# Glutamates, Grease and a Strand Edge: Designing an Antibody Against a BlaI-Family Repressor

Some binding sites offer one obvious pocket to fill. This one, on a BlaI/MecI/CopY family transcriptional regulator from Lachnospiraceae, offers three different problems side by side. One helix is studded with glutamates, which want hydrogen bonds or positive charge. Next to it lies a loop with greasy side chains, which want to be covered. Beyond that runs a β-strand whose polar backbone and side chains reward hydrogen bonding. An antibody has to satisfy all three at once.

No experiment stands behind what follows: the structures are computed, and so is every effect on binding.

The target sequence: MNRKTLSPRQLQVMEILWEAKEGMTASAIVKSSPDLQINTVQASLRSLVAKKYVQVGDIVYSGTVLSRSYIPLVSREEYLEMSCRQLSRLSGPSLVFANFIQAEKNEALLDELEEMIQQRKKELKEGE

The starting antibody, heavy and light variable domains: VH: EVQLLESGGDLIQPGGSLRLSCAASGVFIFIYSMSWVRQAPGKGLEWVSIIDGKGNTEYADSVKGRFTISRDNSKNTLYLQMHSLRAEDTAVYYCARYLPRLGSDVWGKGTTVTVSS VL: DIVMTQSPSFLSASVGDRVTITCRASQGIHYYLAWYQQKPGKAPKLLIQAAITLLSGVPSRFSGSGSGTEFTLTISSLQPEDFATYYCQQVNEYPLTFGQGTKVEIK

The two are predicted to dock like this:
Amino acid sequence: MNRKTLSPRQLQVMEILWEAKEGMTASAIVKSSPDLQINTVQASLRSLVAKKYVQVGDIVYSGTVLSRSYIPLVSREEYLEMSCRQLSRLSGPSLVFANFIQAEKNEALLDELEEMIQQRKKELKEGE
Amino acid sequence: EVQLLESGGDLIQPGGSLRLSCAASGVFIFIYSMSWVRQAPGKGLEWVSIIDGKGNTEYADSVKGRFTISRDNSKNTLYLQMHSLRAEDTAVYYCARYLPRLGSDVWGKGTTVTVSS
Amino acid sequence: DIVMTQSPSFLSASVGDRVTITCRASQGIHYYLAWYQQKPGKAPKLLIQAAITLLSGVPSRFSGSGSGTEFTLTISSLQPEDFATYYCQQVNEYPLTFGQGTKVEIK
């Protein structure tokens, strides 16, 4: 069981924070995506702080109002590794990859993945 | 549990070359930013170099042009190729996993490089 | 380059004392500061991320505070195992510079 699993909305907020060059206010997070609303973002941030994914940072101006900024405590890489381990443990890596490939509609992404696989195979042939 | 193990430290004359290795287990290093940090005898920590998951590199000014960070993903191993070594490069060299904006949470035991005439 | 200055460089204290180490950045680094503990002959150990957040397994007697240019590491009740050198590191921008260290000796 992984009690640190994020909802899709919480993960959307984390993606915004990971892309940012510095901490962001709830208002700034809302402005970065048209499908987010302030109440939803604030609820997500409260949950992310409780789960220790996010820390409250500086108090900064948001327009003319002082607001809390938020910074991530879990890197994108850490979250990715944790998620991949959990899926691999439950299903095995071959099944995870097969389902991903069958569902993926973006040909450019599939071409990129093929290139990564070929590079890895080349590395294995060159030795250990 | 994530483990890093450095090797390749040696006694070498000024102007010489060495390659340090850092073998990783319990983690795929190609996902993470990986760094080298050194510590001269009786001195503090000095950041040396970093390679991120996309292969971008950065170097401290003191080693730029002389050191090259790289990795071999098939062996899950980080490297530091050092050329034109100087006395001031004498240090214990640590490899570390760097979490962007958060710090280095996993460290190896270090490998000692001594540059003396 | 951002210069990180720790004070004091050297500190001698008794078991049970409250110890405070300060770290000053030459320019603002927001909350992007890490604290490390290094015992003799060992690799550094990360204690605190983002200026104030303790890593899992770090004793609660350790705390961090500050933002911008001024930061502190506090040990509320010094224990014998806290004999070590402590480093701050700014993680805002490359090069990722360390403070010069604070050596804490137990009387």
């Amino acid at each position: 069981m992984n009690r640190k699993t994020l909802s899709p909305r919480q993960l959307q907020v984390m993606e915004i924070l990971w892309e940012a060059k510095e901490g962001m206010t709830a208002s700034a997070i809302v402005k970065s995506s048209p499908d987010l609303q302030i109440n939803t973002v604030q609820a997500s941030l409260r949950s992310l702080v409780a789960k220790k994914y996010v820390q409250v940072g500086d108090i900064v101006y948001s327009g003319t109002v002082l607001s809390r900024s938020y910074i991530p405590l879990v890197s994108r890489e850490e979250y990715l590794e944790m998620s991949c381990r959990q899926l691999s443990r439950l299903s095995g890596p071959s099944l995870v990859f097969a389902n991903f490939i069958q569902a993926e509609k973006n040909e450019a992404l599939l071409d990129e993945l093929e290139e990564m696989i070929q590079q890895r195979k080349k590395e294995l042939k060159e030795g250990e | 549990e994530v483990q890093l193990l450095e090797s390749g430290g040696d006694l070498i004359q000024p102007g010489g070359s060495l390659r340090l290795s850092c073998a990783a287990s319990g983690v795929f290093i190609f996902i993470y930013s990986m760094s080298w940090v050194r510590q001269a005898p009786g001195k503090g920590l000095e950041w040396v170099s970093i390679i991120d998951g996309k292969g971008n590199t950065e170097y401290a000014d003191s080693v730029k042009g002389r050191f090259t960070i790289s990795r071999d993903n098939s062996k899950n191993t980080l490297y530091l190729q050092m050329h034109s070594l100087r006395a001031e490069d004498t240090a214990v060299y640590y490899c570390a996993r760097y979490l962007p904006r958060l710090g280095s949470d996993v460290w190896g035991k270090g490998t000692t490089v001594t540059v003396s005439s | 380059d951002i210069v990180m200055t720790q004070s004091p460089s050297f500190l001698s204290a008794s078991v049970g004392d409250r110890v405070t180490i300060t770290c000053r950045a030459s320019q603002g680094i927001h909350y992007y500061l890490a604290w490390y503990q290094q015992k003799p002959g060992k690799a550094p150990k990360l204690l605190i991320q983002a200026a104030i957040t303790l890593l899992s397994g770090v004793p609660s007697r350790f705390s961090g505070s500050g933002s911008g240019t001024e930061f502190t590491l506090t040990i509320s009740s010094l224990q014998p195992e806290d004999f070590a050198t402590y480093y701050c590191q700014q993680v805002n921008e490359y090069p990722l510079t360390f403070g010069q260290g604070t050596k804490v000796e137990i009387k």

Residues are numbered sequentially along each chain. At the start, the heavy chain covered the acidic helix: its Tyr32 packed on target Glu77, Glu78 and Glu81 and hydrogen-bonded to Glu81. Heavy Arg101 and Leu102 reached the neighboring loops, while the light chain lay along the strand around target Gln55 to Asp58. Each variant below was built on the best design so far, the incumbent.

## Tyrosines over the helix and the strand

Following heavy Y32G/R101S and light Y32W/A50G, the binder was predicted to bind the target less tightly, so the starting design stayed the incumbent. Heavy Arg101 had hydrogen-bonded to the backbone of target Lys21, light Tyr32 to the backbone of Gly23, and the backbone of light Ala50 to Gln55. The model settled on no trustworthy placement for the variant, so its new contacts can't be read. One likely factor is that glycine has no side chain to replace heavy Tyr32 over the glutamates.

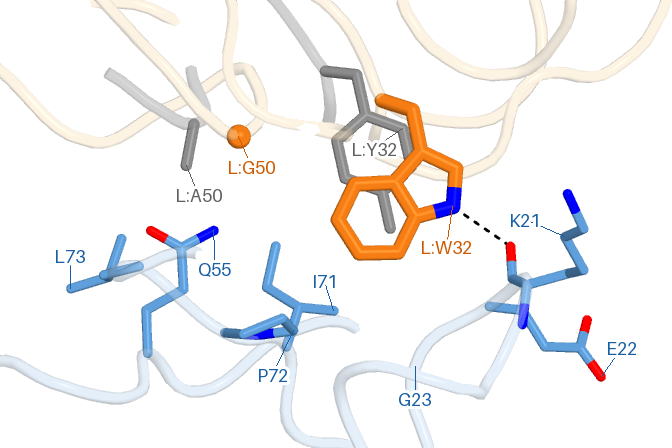
Light Y32W and A50G near target Lys21, Glu22, Gly23, Gln55, Ile71, Pro72 and Leu73, with old side chains gray, new ones orange and target residues blue. These views use one predicted model apiece and draw its polar contacts as dashes; the text goes by what most predictions agree on, which may be fewer bonds.

Light Y31Q was evaluated alone for its effect on binding, and the predicted call was strongly favorable. It became the new incumbent. Tyr31 had packed on target Gly57, Asp58 and Ile71; Gln31 kept Gly57 and Ile71 but let go of Asp58. The contacts alone don't explain so large a gain. Perhaps a slimmer, polar side chain simply suits this spot better than a bulky ring.

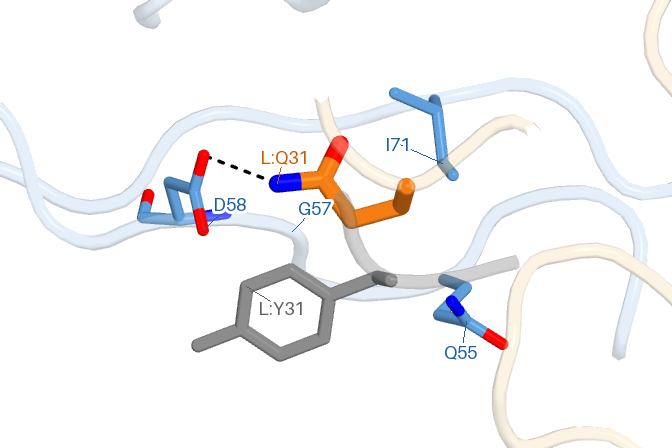
Light Y31Q beside target Gln55, Gly57, Asp58 and Ile71.

With heavy Y32F/P100L and light Y32V/A50P, the binder was predicted to bind far less tightly, and the incumbent stayed. Heavy Pro100 had only grazed target Ser75 and Glu77, whereas light Tyr32 had packed on Glu22 and Ile71. Again the model gave no reliable placement. Phenylalanine does lack the hydroxyl that heavy Tyr32 used to hydrogen-bond to Glu81, which may be part of the cost, but four changes came together.

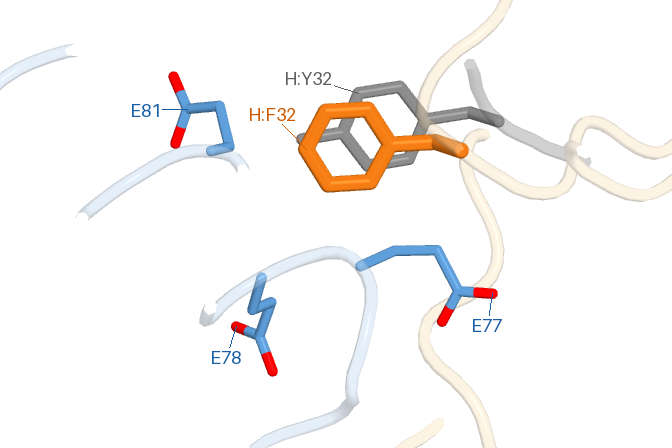
Heavy Y32F facing target Glu77, Glu78 and Glu81.

## CDR-L3 and CDR-H3 at the loops

What light N92R produced, where the target is concerned, was predicted binding about the same as before, so it was not carried forward. Asn92 had no lasting contact; Arg92 formed a salt bridge with target Glu22, and light His30 gained a hydrogen bond to Asp58. The charges match well, but the cost of stripping water from them may have cancelled the benefit.

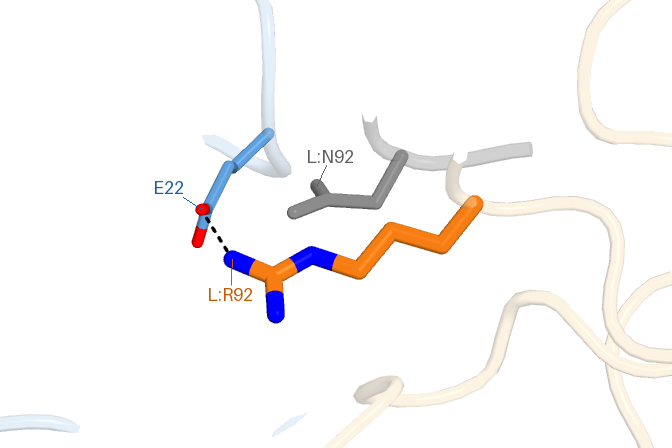
Light N92R reaching toward target Glu22.

For heavy L99F, predicted binding deteriorated relative to the incumbent, which stayed in place. Leu99 had packed on target Glu78; Phe99 covered both Glu78 and Ser75. Elsewhere, heavy Ile31 lost Glu77 and heavy Leu102 lost Val74, though heavy Asp105 no longer sat uncomfortably near the like-charged Glu78. The larger ring probably gained its own contact by disturbing its neighbors.

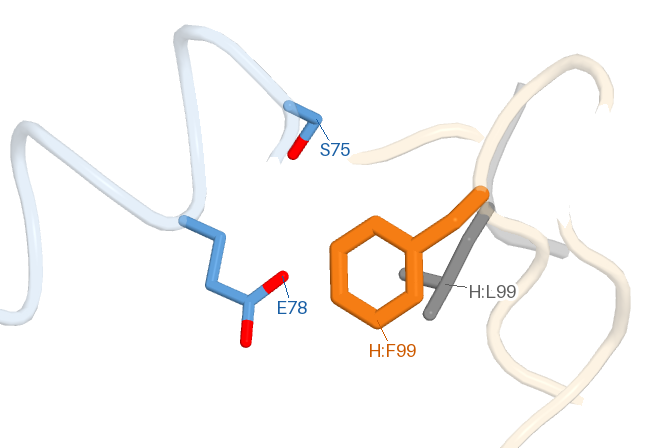
Heavy L99F over target Ser75 and Glu78.

## CDR-H1 along the helix

Following heavy F28Y/F30Y/I31L and light T53V, the binder was predicted to bind far less tightly, and the incumbent stayed. Heavy Phe30 had packed on target Met116, a contact Tyr30 lost. Tyr28 merely brushed Glu81, and Leu31 moved from Glu77 to Glu81. Light Val53 still packed on Leu73 but, having no polar group in its side chain, could not keep Thr53's hydrogen bond to Gln55. That may have hurt, as may the loss of light Ala50's backbone hydrogen bond to Gln55 and light Tyr32's packing on Ile71. The set doesn't separate them.

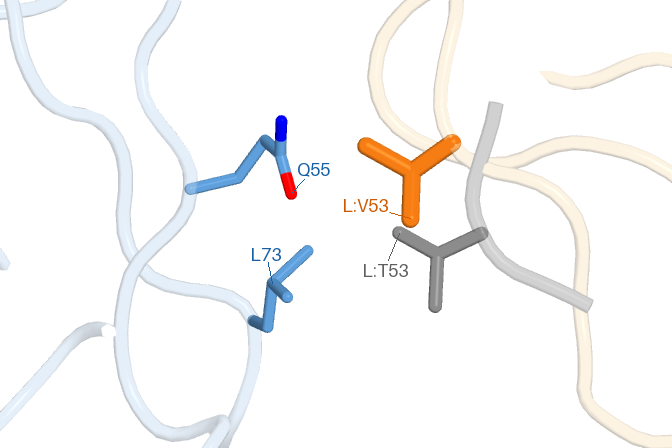
Light T53V near target Gln55 and Leu73.

Heavy F30L was evaluated alone, and the predicted call was neutral; the incumbent stayed. Leu30 lost the packing on target Met116, and heavy Ile31 lost Glu77, while heavy Ser74 picked up Glu115. The Phe30 contact, at the margin of the site, was probably worth little.

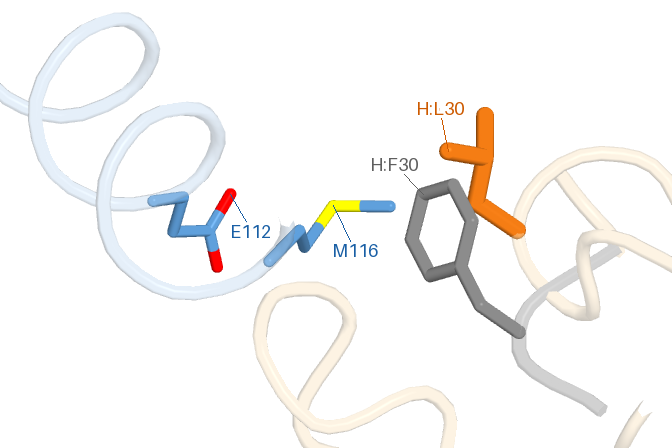
Heavy F30L near target Glu112 and Met116.

## CDR-L2 on the strand

With heavy P100N and light I52R/T53S/N92R, the binder was predicted to bind more tightly, and all four changes entered the new incumbent. Light Ile52 had packed on target Gln55; Arg52 did too, and its side chain added a hydrogen bond to the backbone of Val56. Ser53 kept Leu73 but gave up Gln55, Arg92 again paired with Glu22, and heavy Asn100 made no lasting contact. Heavy Arg101 also formed a salt bridge with Glu22. Arginine's ability to pack and hydrogen-bond at once may suit the strand, though no variant isolated it.

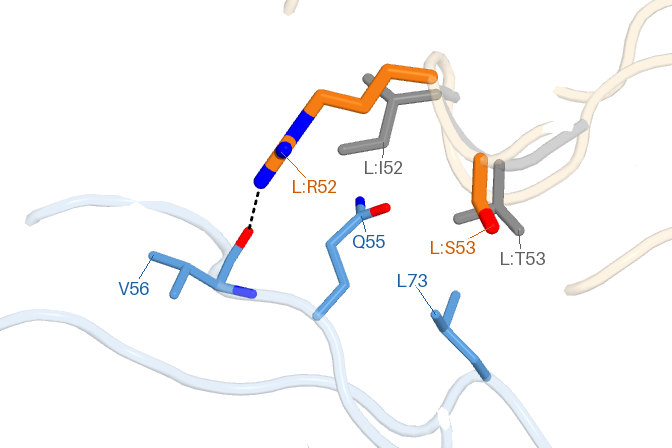
Light I52R and T53S along target Gln55, Val56 and Leu73.

What heavy G26I/F30D/Y32G and light R52Q produced was much weaker predicted binding, and the incumbent stayed. Heavy Gly26 lost its backbone hydrogen bond to target Arg85, Asp30 lost Met116, and Gly32 did no more than graze Glu77. Light Gln52 still packed on Gln55 but lost the Val56 backbone. The bare glycine at heavy 32 probably mattered, since it gave up both the ring and the hydroxyl, but its share can't be separated.

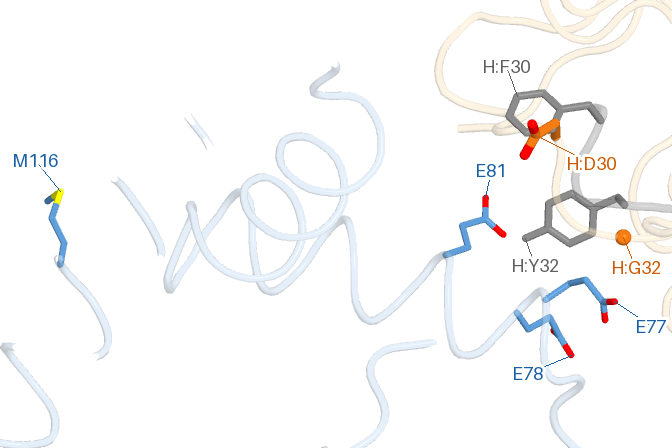
Heavy Y32G and F30D near target Glu77, Glu78, Glu81 and Met116.

## CDR-H3 between lysine and glutamate

For heavy V27D/R101Y/L102K, predicted binding deteriorated relative to the incumbent, which stayed. Heavy Arg101 had hydrogen-bonded to the backbone of target Lys21 and paired with Glu22; Tyr101 only packed on Lys21. Lys102 kept Leu73, hydrogen-bonded to its backbone and bridged to Glu78, but lost Val74. Asp27 barely met Arg85, while heavy Phe28 turned from Met116 to Glu81, Cys84 and Arg85. Tyrosine's lack of positive charge opposite Glu22 may have outweighed the new lysine bridge.

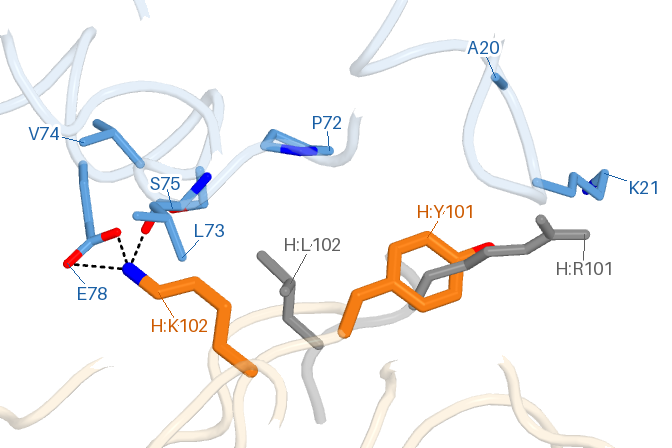
Heavy R101Y and L102K among target Ala20, Lys21, Pro72, Leu73, Val74, Ser75 and Glu78.

Following heavy R101G and light I29V/R52T/L55Q, the binder was predicted to bind less tightly, and the incumbent stayed. Heavy Gly101 touched nothing lasting. Light Thr52 hydrogen-bonded to target Gln55 but no longer reached Val56. Light positions 29 and 55 had no lasting contact before or after. Light His30 shifted from Asp58 to Glu22, and light Ser53 lost Leu73. Trading two arginines for short, uncharged residues probably cost reach as well as charge.

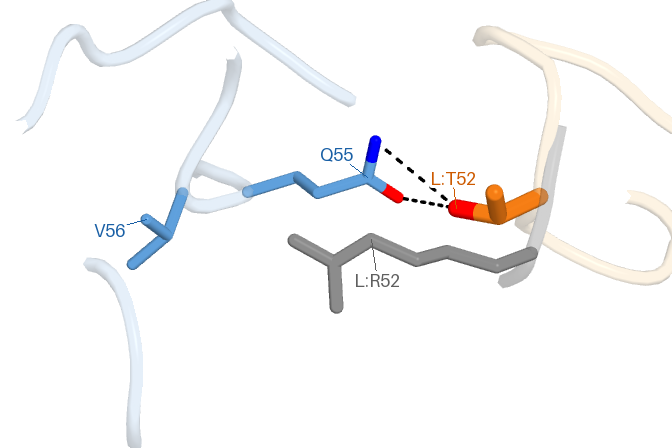
Light R52T beside target Gln55 and Val56.

## CDR-L2 and CDR-L1 against the strand

Light A50N was evaluated alone, and the predicted call was strongly unfavorable; the incumbent stayed. On paper Asn50 did more than Ala50: it kept the backbone hydrogen bond to target Gln55, packed on Ile71 and hydrogen-bonded to the backbone of Pro72. But heavy Arg101 gave up its salt bridge with Glu22 for the Ala20 backbone and Lys21, and light Tyr32 lost Ile71. These shifts don't fully explain so large a drop; the extra bulk may be crowding a tight spot.

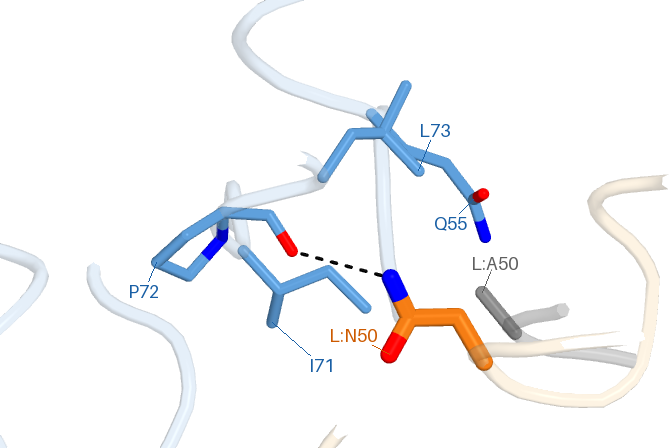
Light A50N near target Gln55, Ile71, Pro72 and Leu73.

With light Q31Y/R52I/S53T/R92N, which restored the starting residue at all four positions, the binder was predicted to bind far less tightly. The incumbent stayed. Tyr31 packed on target Gly57, Asp58 and Ile71 and hydrogen-bonded to Asp58, and Thr53 regained its hydrogen bond to Gln55. Ile52 lost the Val56 backbone, and Asn92 lost Glu22 and just skimmed Lys21. Since Y31Q alone had been strongly favorable, undoing it is a likely contributor, despite Tyr31's richer contacts.

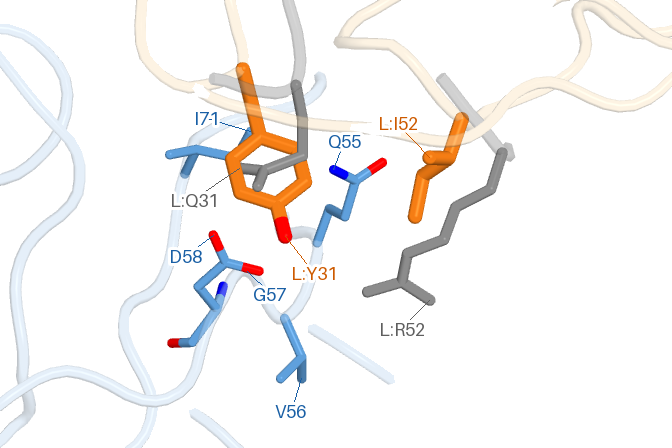
Light Q31Y and R52I along target Gln55, Val56, Gly57, Asp58 and Ile71.

## Charge at the glutamates and at Asp58

What heavy Y32I/R97I/R101K and light R92V produced was much weaker predicted binding, and the incumbent stayed. Heavy Arg97 had only skirted target Glu81, but heavy Tyr32, heavy Arg101 and light Arg92 all had firm partners. The model found no dependable placement for the variant. Isoleucine and valine offer glutamates neither charge nor a hydrogen bond, which may account for some of the loss.

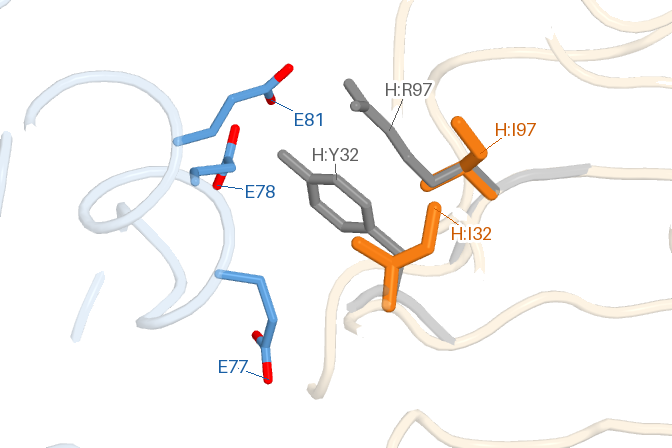
Heavy Y32I and R97I near target Glu77, Glu78 and Glu81, with the variant laid onto the earlier design's pose.

For heavy I31M/R101M and light H30D/S56G, predicted binding deteriorated relative to the incumbent, which stayed. Heavy Met31 packed on target Glu81, where Ile31 had made only light contact with Glu77 and Glu81. Met101 packed on Lys21 but lost its backbone and Glu22. Light His30 had hydrogen-bonded to Asp58; Asp30 put a second negative charge there instead, a probable source of repulsion. Gly56 lost Ser56's hydrogen bond to the backbone of Met1.

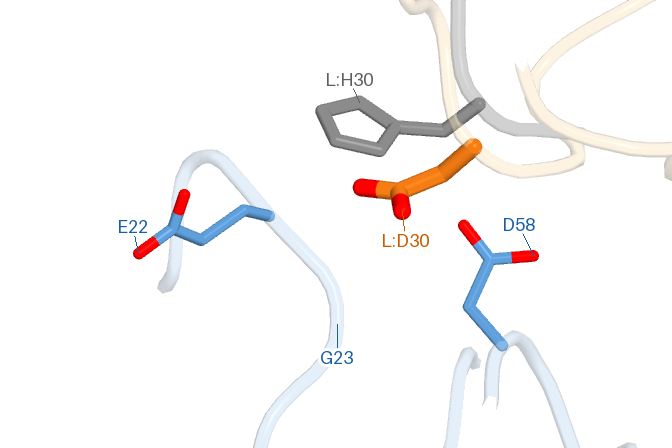
Light H30D near target Glu22, Gly23 and Asp58.

## The far end of CDR-H1, and CDR-H3 again

Following heavy V27R/N56K and light I29V, the binder was predicted to bind more tightly, and all three changes entered the new incumbent. Heavy Val27 had barely met target Glu81; Arg27 hydrogen-bonded to Ser88. Lys56 and light Val29 made no lasting contact. Heavy Phe28 swapped Met116 for Glu81, Cys84 and Arg85. Arginine's longer, polar side chain plausibly helped by reaching a serine that valine could not hydrogen-bond, but the three changes were never separated.

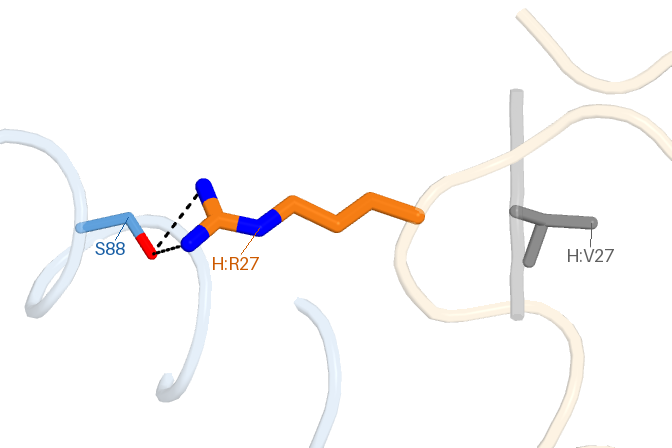
Heavy V27R near target Ser88, with the old binder laid onto the new pose.

Heavy L99M/R101W and light A50G/R52G were evaluated together, and the predicted call was strongly unfavorable; the incumbent stayed. Heavy Met99 kept target Glu78, and light Gly50 kept its backbone hydrogen bond to Gln55. Heavy Arg101, by then hydrogen-bonded to the backbones of Ala20 and Lys21, became a tryptophan that scarcely met Trp18. Light Gly52 lost Gln55 and Val56 altogether, as expected of a residue with no side chain, and that may be much of the damage.

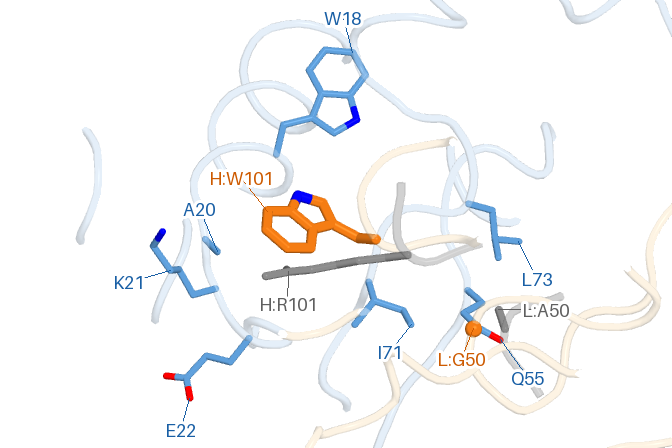
Heavy R101W and light A50G among target Trp18, Ala20, Lys21, Glu22, Gln55, Ile71 and Leu73.

## The best design

The best design overall was the one that brought in heavy V27R/N56K and light I29V. It also carries heavy P100N and light Y31Q/I52R/T53S/N92R. It is predicted to bind far more tightly than the start, with moderate confidence in its modelled interface.

The final heavy and light variable domains: VH: EVQLLESGGDLIQPGGSLRLSCAASGRFIFIYSMSWVRQAPGKGLEWVSIIDGKGKTEYADSVKGRFTISRDNSKNTLYLQMHSLRAEDTAVYYCARYLNRLGSDVWGKGTTVTVSS VL: DIVMTQSPSFLSASVGDRVTITCRASQGVHQYLAWYQQKPGKAPKLLIQAARSLLSGVPSRFSGSGSGTEFTLTISSLQPEDFATYYCQQVREYPLTFGQGTKVEIK

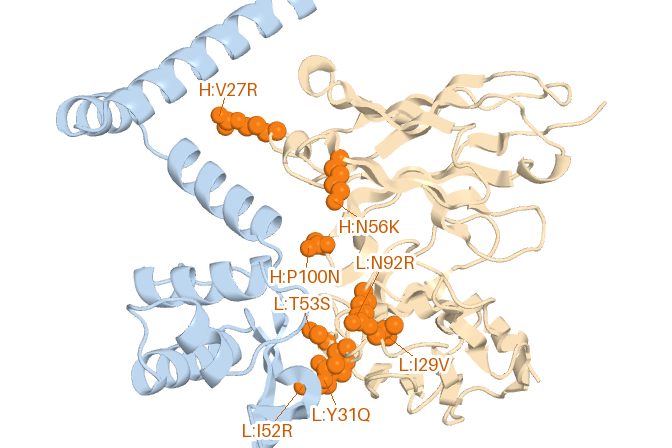
The whole final complex, target pale blue and binder pale orange, with the side chains that differ from the start shown as orange spheres.

## What this target wants from a binder

Over the acidic helix, the predictions favor a tyrosine at heavy 32, which offers both a ring and a hydroxyl. Glycine, phenylalanine and isoleucine all appeared in weaker variants, though never alone. Leucine fits at heavy 99, where phenylalanine by itself was unfavorable. Arginine at heavy 27 looks promising for reaching Ser88, while heavy 30 tolerated leucine.

At the loops, heavy 101 appears to want arginine. Every replacement tried, including lysine, came in a losing set, so the pattern is suggestive rather than proven. Arginine at light 92 pairs with Glu22 but was neutral alone.

Along the strand, the clearest lesson is glutamine rather than tyrosine at light 31. Light 50 should stay alanine, since asparagine alone was sharply unfavorable. Arginine at light 52 is favored for packing on Gln55 and reaching the Val56 backbone, with the caveat that it was never tested alone. Near Asp58, acidic side chains are best avoided.

Above all, new contacts were a poor guide on their own: asparagine at light 50 gained several and was still predicted to bind far less tightly.